# Fitting an antibody to the strands of YabP

A site rich in β-strands poses a mixed chemical problem: backbone groups need hydrogen-bond partners, hydrophobic side chains need cover, and nearby charges resist burial. Here the site belonged to YabP, a sporulation protein from Bacillota, and the binder was an antibody Fv. Every structure and binding outcome below was predicted, and none was measured.

Target sequence: MNDDLANLGQNIILEDRSKLSISGVEQVDNFNENTISLGTVRGGITIKGEDLNISKLNLEDGNVIIDGTINSITYINKEATGGKGGGFLGKMFK

Starting design: VH: EVQLVESGGGLVQPGGSLRLSCAASGYTISSYHIHWVRQAPGKGLEWIGGIKPSNGDTIFSPKFKGRFTISADTSKNTAYLQMNSLRAEDTAVYYCARASRSRGLDYWGQGTLVTVSS VL: DIQMTQSPSSLSASVGDRVTITCRASSSVRFSVFHWYQQKPGKAPKLLIYSFDTLASGVPSRFSGSRSGTDFTLTISSLQPEDFATYYCQQYDLVTGIATFGQGTKVEIK

Backbone model:
Amino acid sequence: MNDDLANLGQNIILEDRSKLSISGVEQVDNFNENTISLGTVRGGITIKGEDLNISKLNLEDGNVIIDGTINSITYINKEATGGKGGGFLGKMFK
Amino acid sequence: EVQLVESGGGLVQPGGSLRLSCAASGYTISSYHIHWVRQAPGKGLEWIGGIKPSNGDTIFSPKFKGRFTISADTSKNTAYLQMNSLRAEDTAVYYCARASRSRGLDYWGQGTLVTVSS
Amino acid sequence: DIQMTQSPSSLSASVGDRVTITCRASSSVRFSVFHWYQQKPGKAPKLLIYSFDTLASGVPSRFSGSRSGTDFTLTISSLQPEDFATYYCQQYDLVTGIATFGQGTKVEIK
């Protein structure tokens, strides 16, 4: 199986401003109840909101689901903190 | 095929030390975390800690901080659990396991028995 | 620290029964991921479900996982003889990097 995440592009689906599904996720770098930072196949994504939590995290297929009140979703062109050398959720060992 | 094999278990007296090895094959340990989990006879699973072998970073359950250390030698594709100041309650089967990217322990070794008896 | 409490501690059921095992977190688990493991006597544990509800490779579809708040549920829709085992939940706290297992649930087949 080739890398279907890169071939299918990336989907971001926001339901009712409270359930955010993102594909193509490679890493989760920085997170708290107001901010989640992701590294993705299409660049970094910063999610801001309130009462954020992770209800699904599957980095084998690159899917993340975030619950809470979503205030903004912003692409950034540089790697999120923790970078490629951060491994799976590398911030957790710092 | 991915395989993890623990070794180094045995009988040790209280206050003693023991080093367990976790030899991995079928993958390169620098690509995944390795965790240690123990199970006392007739009891449940107890998480000890883990290591990121690519840089040596470790994290421990608060219960084990100070007496146990985890290390890895990527050239030997092997992780280690060093146990010091052993007590009778440390008697258990000790497992190593590979942590997937989603932090599930997707491959486990067979376990090695450590018996601490006075 | 997040503690995981499983219920029941043990159960007996017949082949074909629907079995439900619940794991409850002691506090908010906003940034934790959750896994289930199966362990047969004398064997190492085996990953059954990861990331709340995703079946591990080779796991039959009669197994499922779900979440409601701090309650995490493993369901076996139609119990089979090979499902005789002890089941453990596990949370992994993404903030601290610390994992915690539940105490286990032993499933015995009548």
């Amino acid at each position: 199986m080739n890398d279907d995440l890169a071939n299918l592009g990336q989907n971001i689906i926001l339901e009712d401003r409270s359930k955010l599904s993102i594909s193509g996720v490679e890493q989760v770098d920085n997170f708290n109840e107001n901010t989640i930072s992701l590294g993705t196949v299409r660049g970094g994504i910063t999610i801001k909101g309130e009462d954020l939590n992770i209800s699904k995290l599957n980095l084998e297929d690159g899917n993340v689901i975030i619950d809470g009140t979503i205030n903004s979703i912003t692409y950034i062109n540089k790697e999120a903190t923790g970078g490629k050398g951060g491994g799976f959720l590398g911030k957790m060992f710092k | 095929e991915v395989q993890l094999v623990e070794s180094g278990g045995g009988l040790v007296q209280p206050g003693g030390s023991l080093r367990l090895s976790c030899a991995a094959s079928g993958y390169t340990i620098s690509s995944y975390h390795i965790h240690w989990v123990r199970q006392a006879p007739g009891k449940g699973l107890e998480w000890i800690g883990g290591i990121k072998p690519s840089n040596g970073d470790t994290i421990f359950s608060p219960k084990f901080k100070g007496r146990f250390t985890i290390s890895a030698d990527t050239s030997k594709n092997t992780a280690y659990l060093q146990m010091n100041s052993l007590r009778a309650e440390d008697t258990a089967v000790y497992y190593c396991a590979r942590a997937s990217r989603s932090r599930g322990l997707d491959y486990w070794g067979q376990g090695t028995l450590v018996t601490v008896s006075s | 620290d997040i503690q995981m409490t499983q219920s029941p501690s043990s159960l007996s059921a017949s082949v074909g029964d629907r079995v439900t095992i619940t794991c409850r977190a002691s506090s908010s688990v906003r940034f934790s991921v959750f896994h289930w493991y199966q362990q047969k006597p004398g064997k190492a544990p085996k990953l059954l479900i990861y990331s709340f509800d995703t079946l591990a490779s080779g796991v039959p579809s009669r197994f499922s996982g779900s979440r409601s708040g701090t309650d995490f549920t493993l369901t076996i829709s139609s119990l089979q003889p090979e499902d005789f085992a002890t089941y453990y939940c596990q949370q992994y706290d993404l903030v601290t990097g610390i994992a915690t297992f539940g105490q286990g649930t032993k499933v015995e087949i009548k």

Numbering runs sequentially along each chain, without an antibody numbering scheme. Each variant was compared with the parent sequence, the best design up to that point.

## Variant 1

The predicted effect of heavy-chain serine 102 to glycine, light-chain phenylalanine 52 to leucine and light-chain leucine 94 to phenylalanine was unfavorable. No reliable pose emerged, leaving the cause unresolved. In the parent, Ser102 had hydrogen-bonded to target Glu60 and the Leu59 backbone, Phe52 had rested against target Ser55 and Lys56, and Leu94 against target Phe31, Leu57, Leu89 and Met92.

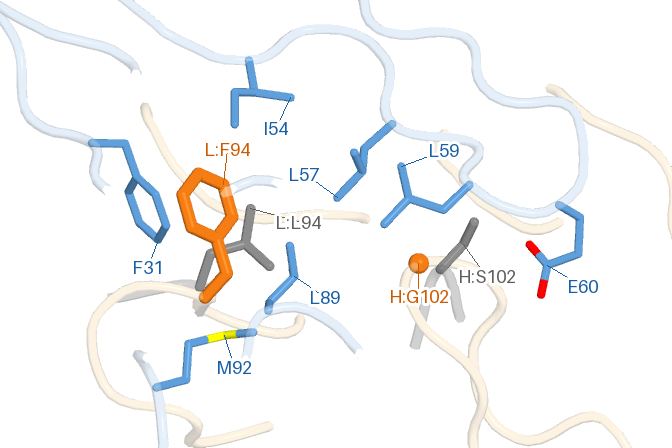
Light-chain leucine 94 to phenylalanine and heavy-chain serine 102 to glycine, overlaid on the parent's pose near target Phe31, Leu57 and Glu60, with old side chains gray, new ones orange and target residues blue. Each close-up shows one of several predicted models, with close polar atoms joined by dashes; the text follows the consensus of the predictions, so the two can differ.

## Variant 2

Heavy-chain serine 100 to threonine, light-chain arginine 30 to lysine and light-chain tyrosine 50 to glycine were a predicted improvement, and were carried forward together. Thr100 kept the hydrogen bond to target Glu60 and added packing, plausibly through its methyl group. Lys30 traded arginine's bonds to target Asp51 and Leu52 for a salt bridge with Glu33. Tyr50 had only grazed the target.

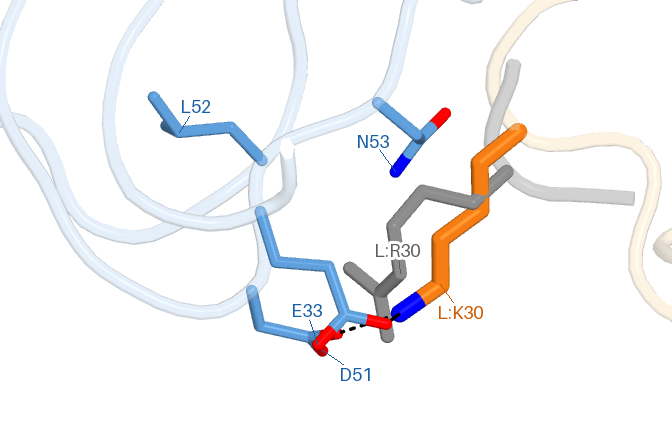
Light-chain arginine 30 to lysine beside target Glu33 and Asp51.

## Variant 3

With heavy-chain serine 102 to asparagine and light-chain serine 51 to tyrosine, the binder was predicted to hold the target far less firmly, and no pose was dependable. The serines had bonded to the target backbone at Leu59 and Leu57 respectively, where larger groups may not fit.

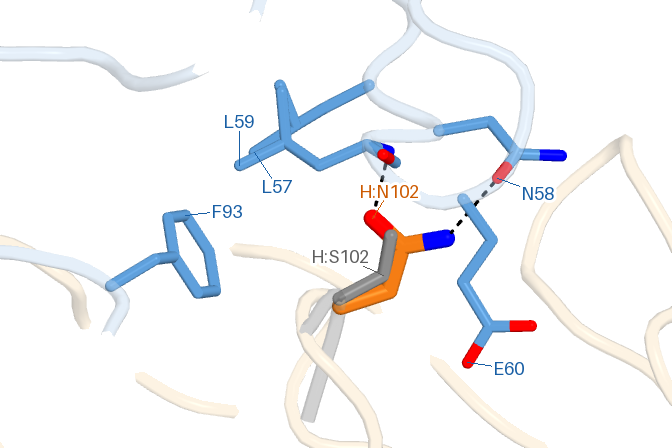
Heavy-chain serine 102 to asparagine near target Leu59 and Glu60.

## Variant 4

Light-chain lysine 30 to arginine and valine 95 to aspartate had essentially no effect on predicted binding, so the parent stayed. Arg30 formed salt bridges with target Glu33 and Asp51, while the charged Asp95 largely gave up valine's packing against target Phe31. Gain and loss may have cancelled.

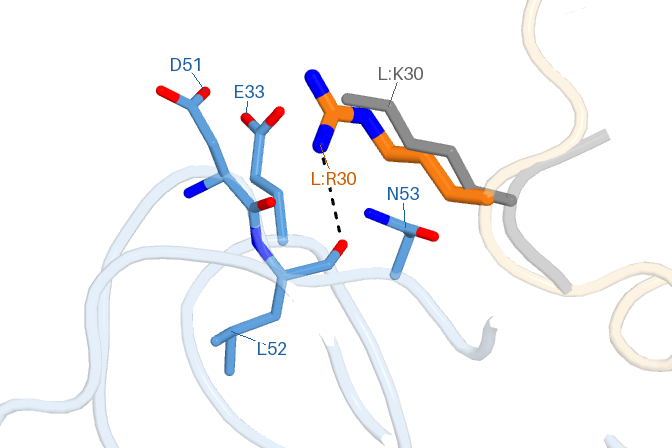
Light-chain lysine 30 to arginine beside target Glu33 and Asp51.

## Variant 5

Light-chain leucine 94 to methionine and valine 95 to proline amounted to a computed improvement and entered the parent sequence. Both still covered target Phe31, and Met94 also retained target Leu57. Flexible methionine and loop-stiffening proline may have refined the fit, though the contacts barely differed.

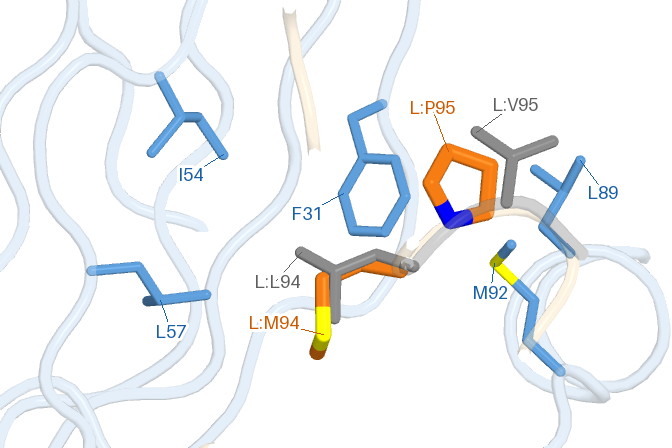
Light-chain leucine 94 to methionine and valine 95 to proline near target Phe31 and Leu57.

## Variant 6

With light-chain lysine 30 to arginine and proline 95 to leucine, the modelled grip was less firm. Leu95 still met target Phe31. Arg30 reached the target backbone at Asp51 and Leu52 but formed no salt bridge, and neighboring light-chain Phe31 lost contact with target Leu52 and Asn53.

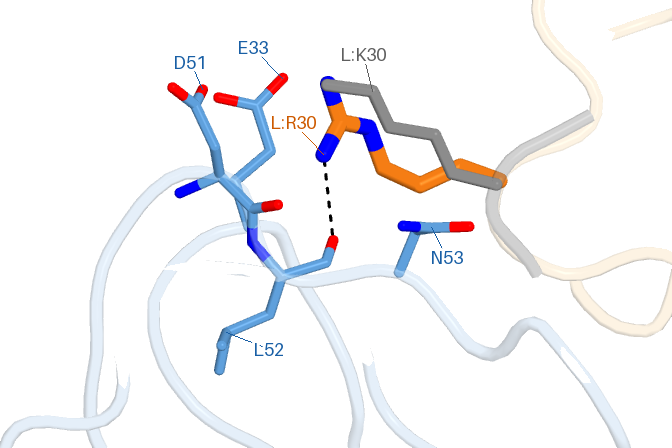
Light-chain lysine 30 to arginine near target Asp51 and Leu52.

## Variant 7

The predicted effect of heavy-chain glycine 50 to serine was favorable, and it was kept. Ser50, in CDR-H2, made no lasting target contact, so the benefit was probably indirect. The pose shifted, and target Phe93 left heavy-chain His33 to lie against heavy-chain Arg103 and light-chain Tyr92 and Met94.

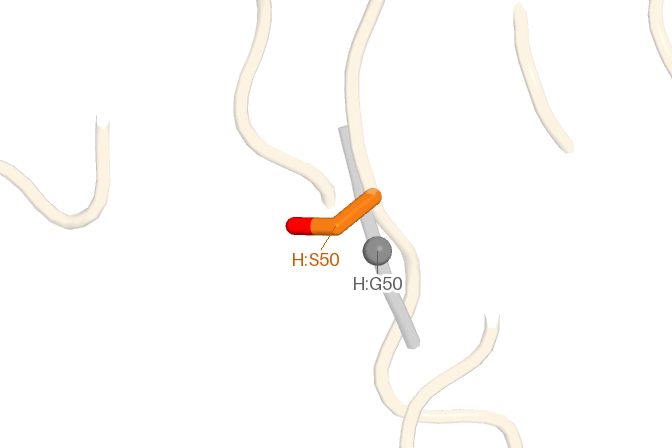
Heavy-chain glycine 50 to serine, with no target residue close enough to draw.

## Variant 8

Heavy-chain arginine 101 to lysine, light-chain lysine 30 to arginine and light-chain glycine 50 to valine were a large predicted setback. Lys101 kept the charge but lost arginine's hydrogen bond to the target Glu26 backbone and its packing against Lys94. Arg30 gained bonds to target Asp51 and Leu52, Val50 made no stable contact, and the shifted pose separated light-chain Tyr92 from target Phe93.

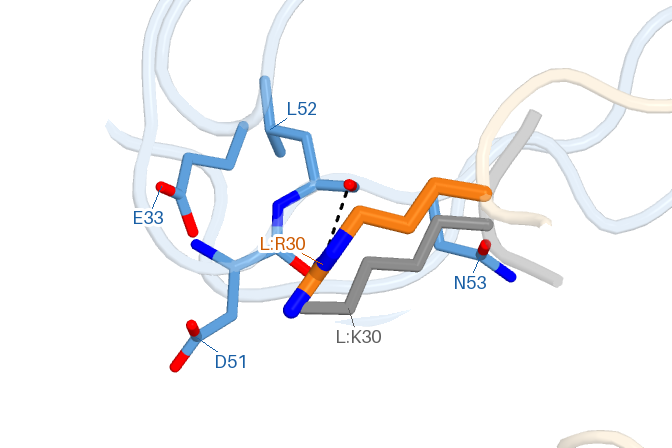
Light-chain lysine 30 to arginine beside target Glu33, Asp51 and Leu52.

## Variant 9

With heavy-chain histidine 33 to tyrosine, heavy-chain arginine 101 to lysine and light-chain lysine 30 to arginine, the computed hold was far weaker. Neither residue at position 33 engaged the target steadily. Lys101 again missed target Glu26, Arg30 switched the salt bridge from target Glu33 to Asp51, and target Phe93 lost heavy-chain Arg103 and light-chain Tyr92.

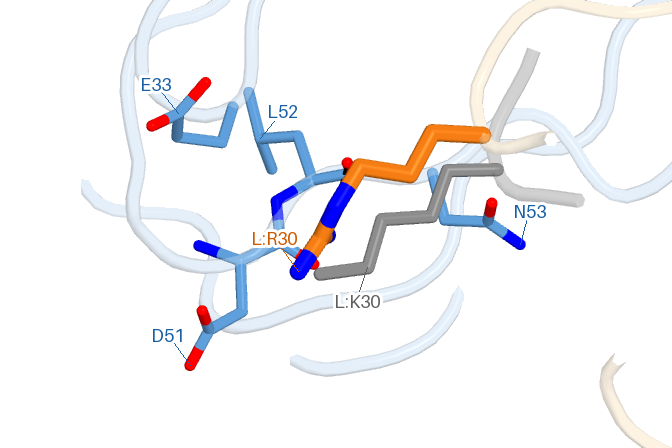
Light-chain lysine 30 to arginine near target Glu33 and Asp51.

## Variant 10

Light-chain phenylalanine 31 to proline had a strongly unfavorable predicted effect, leaving no credible pose. This CDR-L1 ring had nestled among target Phe31, Asn32, Ile36, Asn53 and Ile54. Proline probably could not fill that space, and may also have distorted the loop.

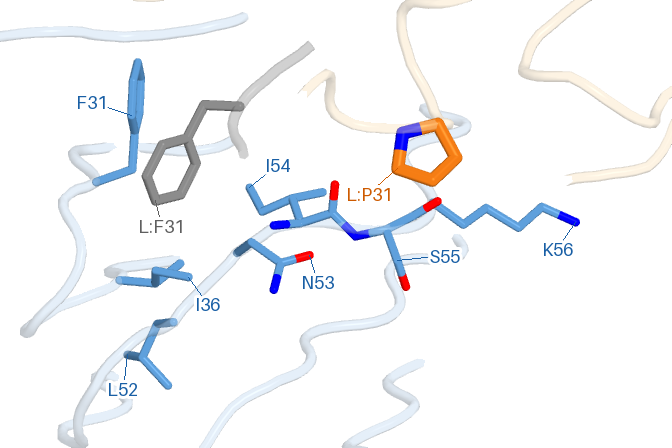
Light-chain phenylalanine 31 to proline, overlaid on the parent's pose near target Phe31, Ile36 and Ile54.

## Variant 11

Light-chain lysine 30 to arginine, on its own, was a large computed setback. Arg30 added bonds to target Asp51 and Leu52, but light-chain Phe31 lost target Asn53, and target Phe93 again lost heavy-chain Arg103 and light-chain Tyr92. Packing lost elsewhere may have outweighed the polar gains, which also cautions against blaming Lys101 for variants 8 and 9.

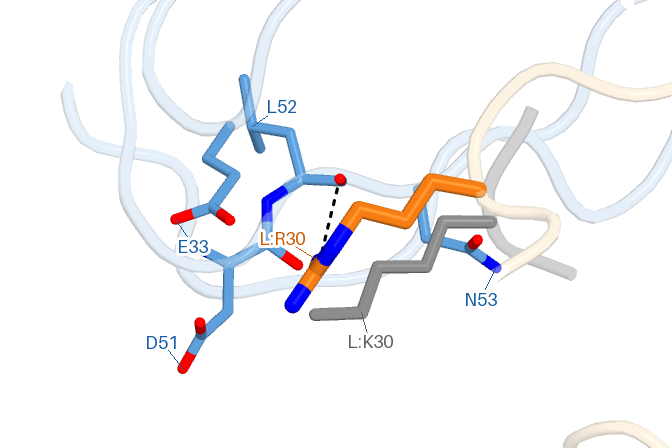
Light-chain lysine 30 to arginine beside target Glu33, Asp51 and Leu52.

## Variant 12

With light-chain lysine 30 to arginine, glycine 50 to valine and phenylalanine 52 to tyrosine, the binder was predicted to hold more firmly, and this became the parent sequence. Arg30 bonded to the target backbone at Asp51 and Leu52, giving up the Glu33 salt bridge and the Ile54 backbone bond, while light-chain Phe31 gained a backbone bond to target Asn53. Val50 brushed target Asn58 and Glu60, and Tyr52 kept Lys56 but left Ser55. Packing around target Phe93 survived, suggesting that arginine's value depended on the accompanying mutations.

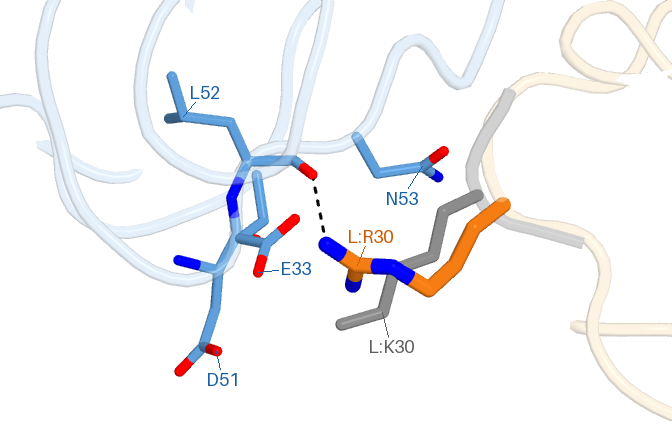
Light-chain lysine 30 to arginine near target Asp51, Leu52 and Asn53.

## Variant 13

The predicted effect of heavy-chain arginine 101 to leucine, light-chain phenylalanine 31 to isoleucine and light-chain tyrosine 52 to tryptophan was strongly unfavorable, with no trustworthy pose. Leucine could not reproduce arginine's bond to target Glu26, isoleucine lacked the ring that met target Phe31, and tryptophan added bulk beside target Lys56. Any of these could have mattered.

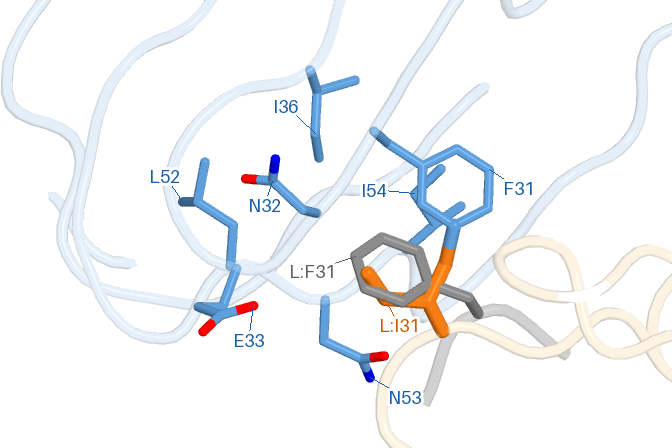
Light-chain phenylalanine 31 to isoleucine near target Phe31, Ile36 and Ile54.

## Variant 14

Heavy-chain serine 102 to leucine, heavy-chain arginine 103 to phenylalanine and light-chain phenylalanine 31 to histidine were a major predicted setback, and the pose was uncertain. The CDR-H3 mutations removed side chains that had bonded to target Leu59, Glu60 and Lys94. Histidine kept a ring, though perhaps too polar a ring for target Ile36 and Ile54.

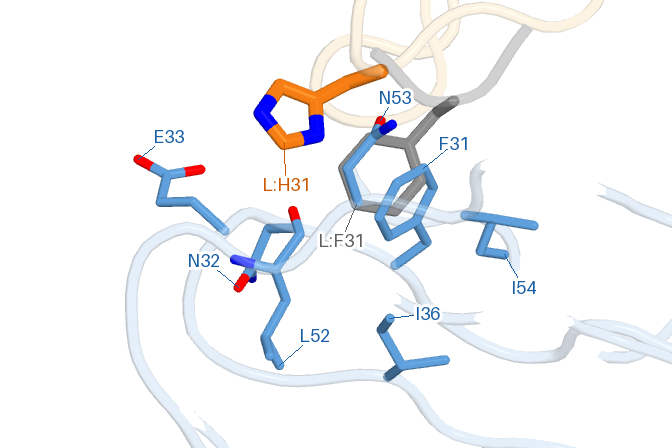
Light-chain phenylalanine 31 to histidine near target Phe31, Ile36 and Ile54.

## Variant 15

With light-chain phenylalanine 31 to leucine, serine 51 to arginine and tyrosine 92 to leucine, the modelled hold was far weaker, and no convincing pose formed. The rings that had met target Phe31 and Phe93 were gone, as was the hydroxyl bonded to target Leu57. Their separate costs could not be distinguished.

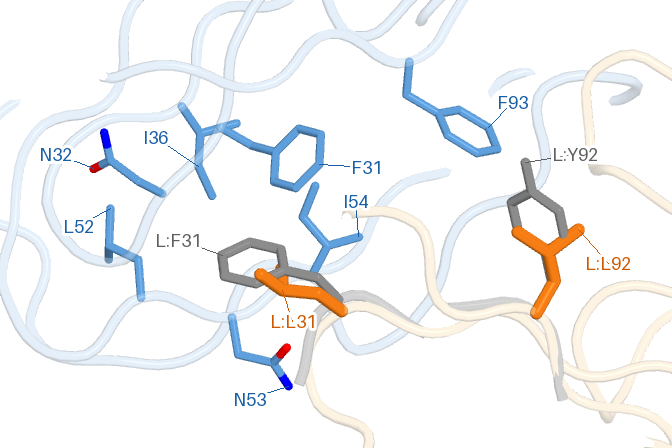
Light-chain phenylalanine 31 to leucine and tyrosine 92 to leucine, overlaid on the parent's pose near target Phe31 and Phe93.

## Variant 16

Heavy-chain histidine 33 to isoleucine and arginine 101 to glycine had a strongly unfavorable computed effect. Position 33 stayed peripheral as the pose shifted. Gly101 preserved the backbone bond to target Glu60 but lost Glu26 and Leu59, suggesting that arginine's side chain had contributed both its polar tip and its hydrocarbon stem.

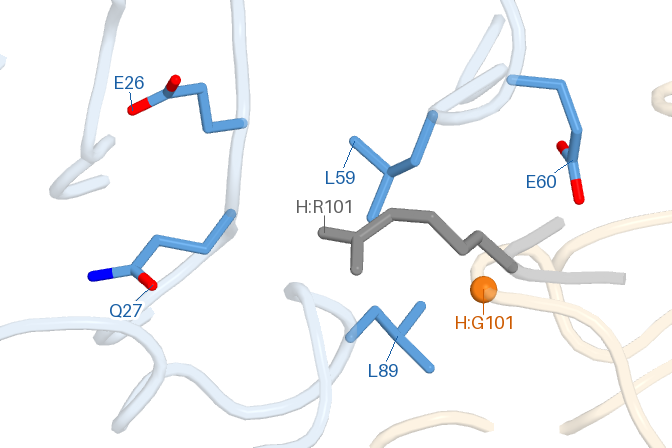
Heavy-chain arginine 101 to glycine near target Glu26, Leu59 and Glu60.

## Variant 17

Heavy-chain arginine 101 to histidine and serine 102 to glutamate were a large predicted setback. His101 only skimmed the target. Glu102 bonded to the target backbone at Leu59 and Glu60, but heavy-chain Thr100 lost Glu60 altogether, possibly because the new carboxylate repelled it.

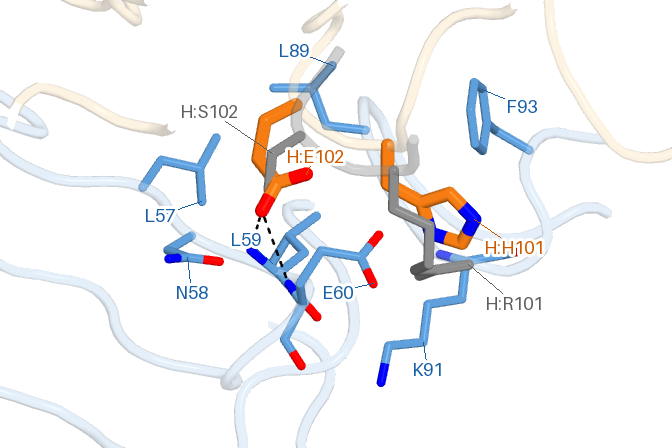
Heavy-chain arginine 101 to histidine and serine 102 to glutamate near target Leu59 and Glu60.

## Variant 18

With light-chain serine 51 to arginine, the binder was expected to hold far less firmly, and no reliable pose remained. Ser51, in CDR-L2, had bonded to the target Leu57 backbone and pressed against Asn58. This isolated mutation suggested a tight space, consistent with variants 3 and 15.

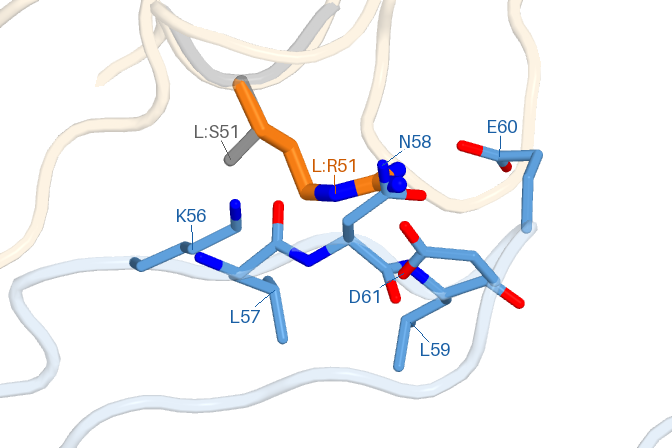
Light-chain serine 51 to arginine, overlaid on the parent's pose near target Leu57 and Asn58.

## The final design

Variant 12 was the best overall, with a confidently modelled interface and far better predicted binding than the start. It carried heavy-chain Ser50 and Thr100 and light-chain Val50, Tyr52, Met94 and Pro95, with light-chain Arg30 restored.

Final design: VH: EVQLVESGGGLVQPGGSLRLSCAASGYTISSYHIHWVRQAPGKGLEWIGSIKPSNGDTIFSPKFKGRFTISADTSKNTAYLQMNSLRAEDTAVYYCARATRSRGLDYWGQGTLVTVSS VL: DIQMTQSPSSLSASVGDRVTITCRASSSVRFSVFHWYQQKPGKAPKLLIVSYDTLASGVPSRFSGSRSGTDFTLTISSLQPEDFATYYCQQYDMPTGIATFGQGTKVEIK

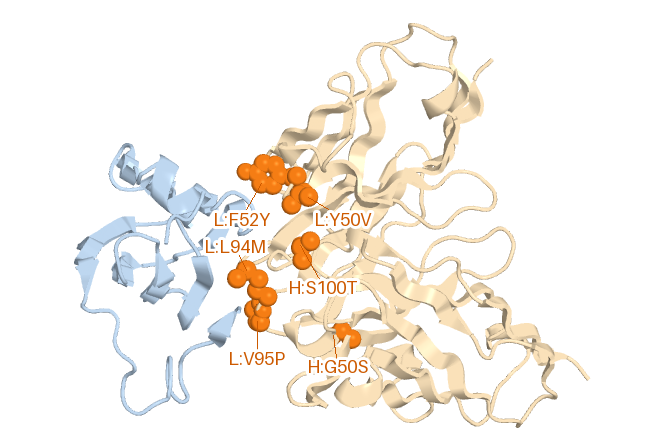
The final complex, with the target pale blue, the binder pale orange and side chains differing from the start as orange spheres.

## What this target wants

The predictions favored hydrophobic cover: light-chain Phe31 against target Phe31, Ile36 and Ile54, and light-chain Met94 and Pro95 also against target Phe31. Target Phe93 was best enclosed by light-chain Tyr92 and Met94 and heavy-chain Arg103, an arrangement that appeared with heavy-chain Ser50.

Along target Leu57 to Glu60, they favored small hydroxyl-bearing residues, namely light-chain Ser51 and heavy-chain Thr100 and Ser102, with heavy-chain Arg101 reaching the target Glu26 backbone. Heavy-chain positions 100 to 103 changed only alongside other mutations, so those preferences were less certain. Target Lys56 was met by the ring of light-chain Tyr52 and the charge of light-chain Asp53.

The predictions disfavored bulk at light-chain 51, loss of phenylalanine at light-chain 31, and replacement of heavy-chain Arg101 or Ser102. Lysine or arginine could serve at light-chain 30, depending on context, but extra salt bridges there did not compensate for lost packing.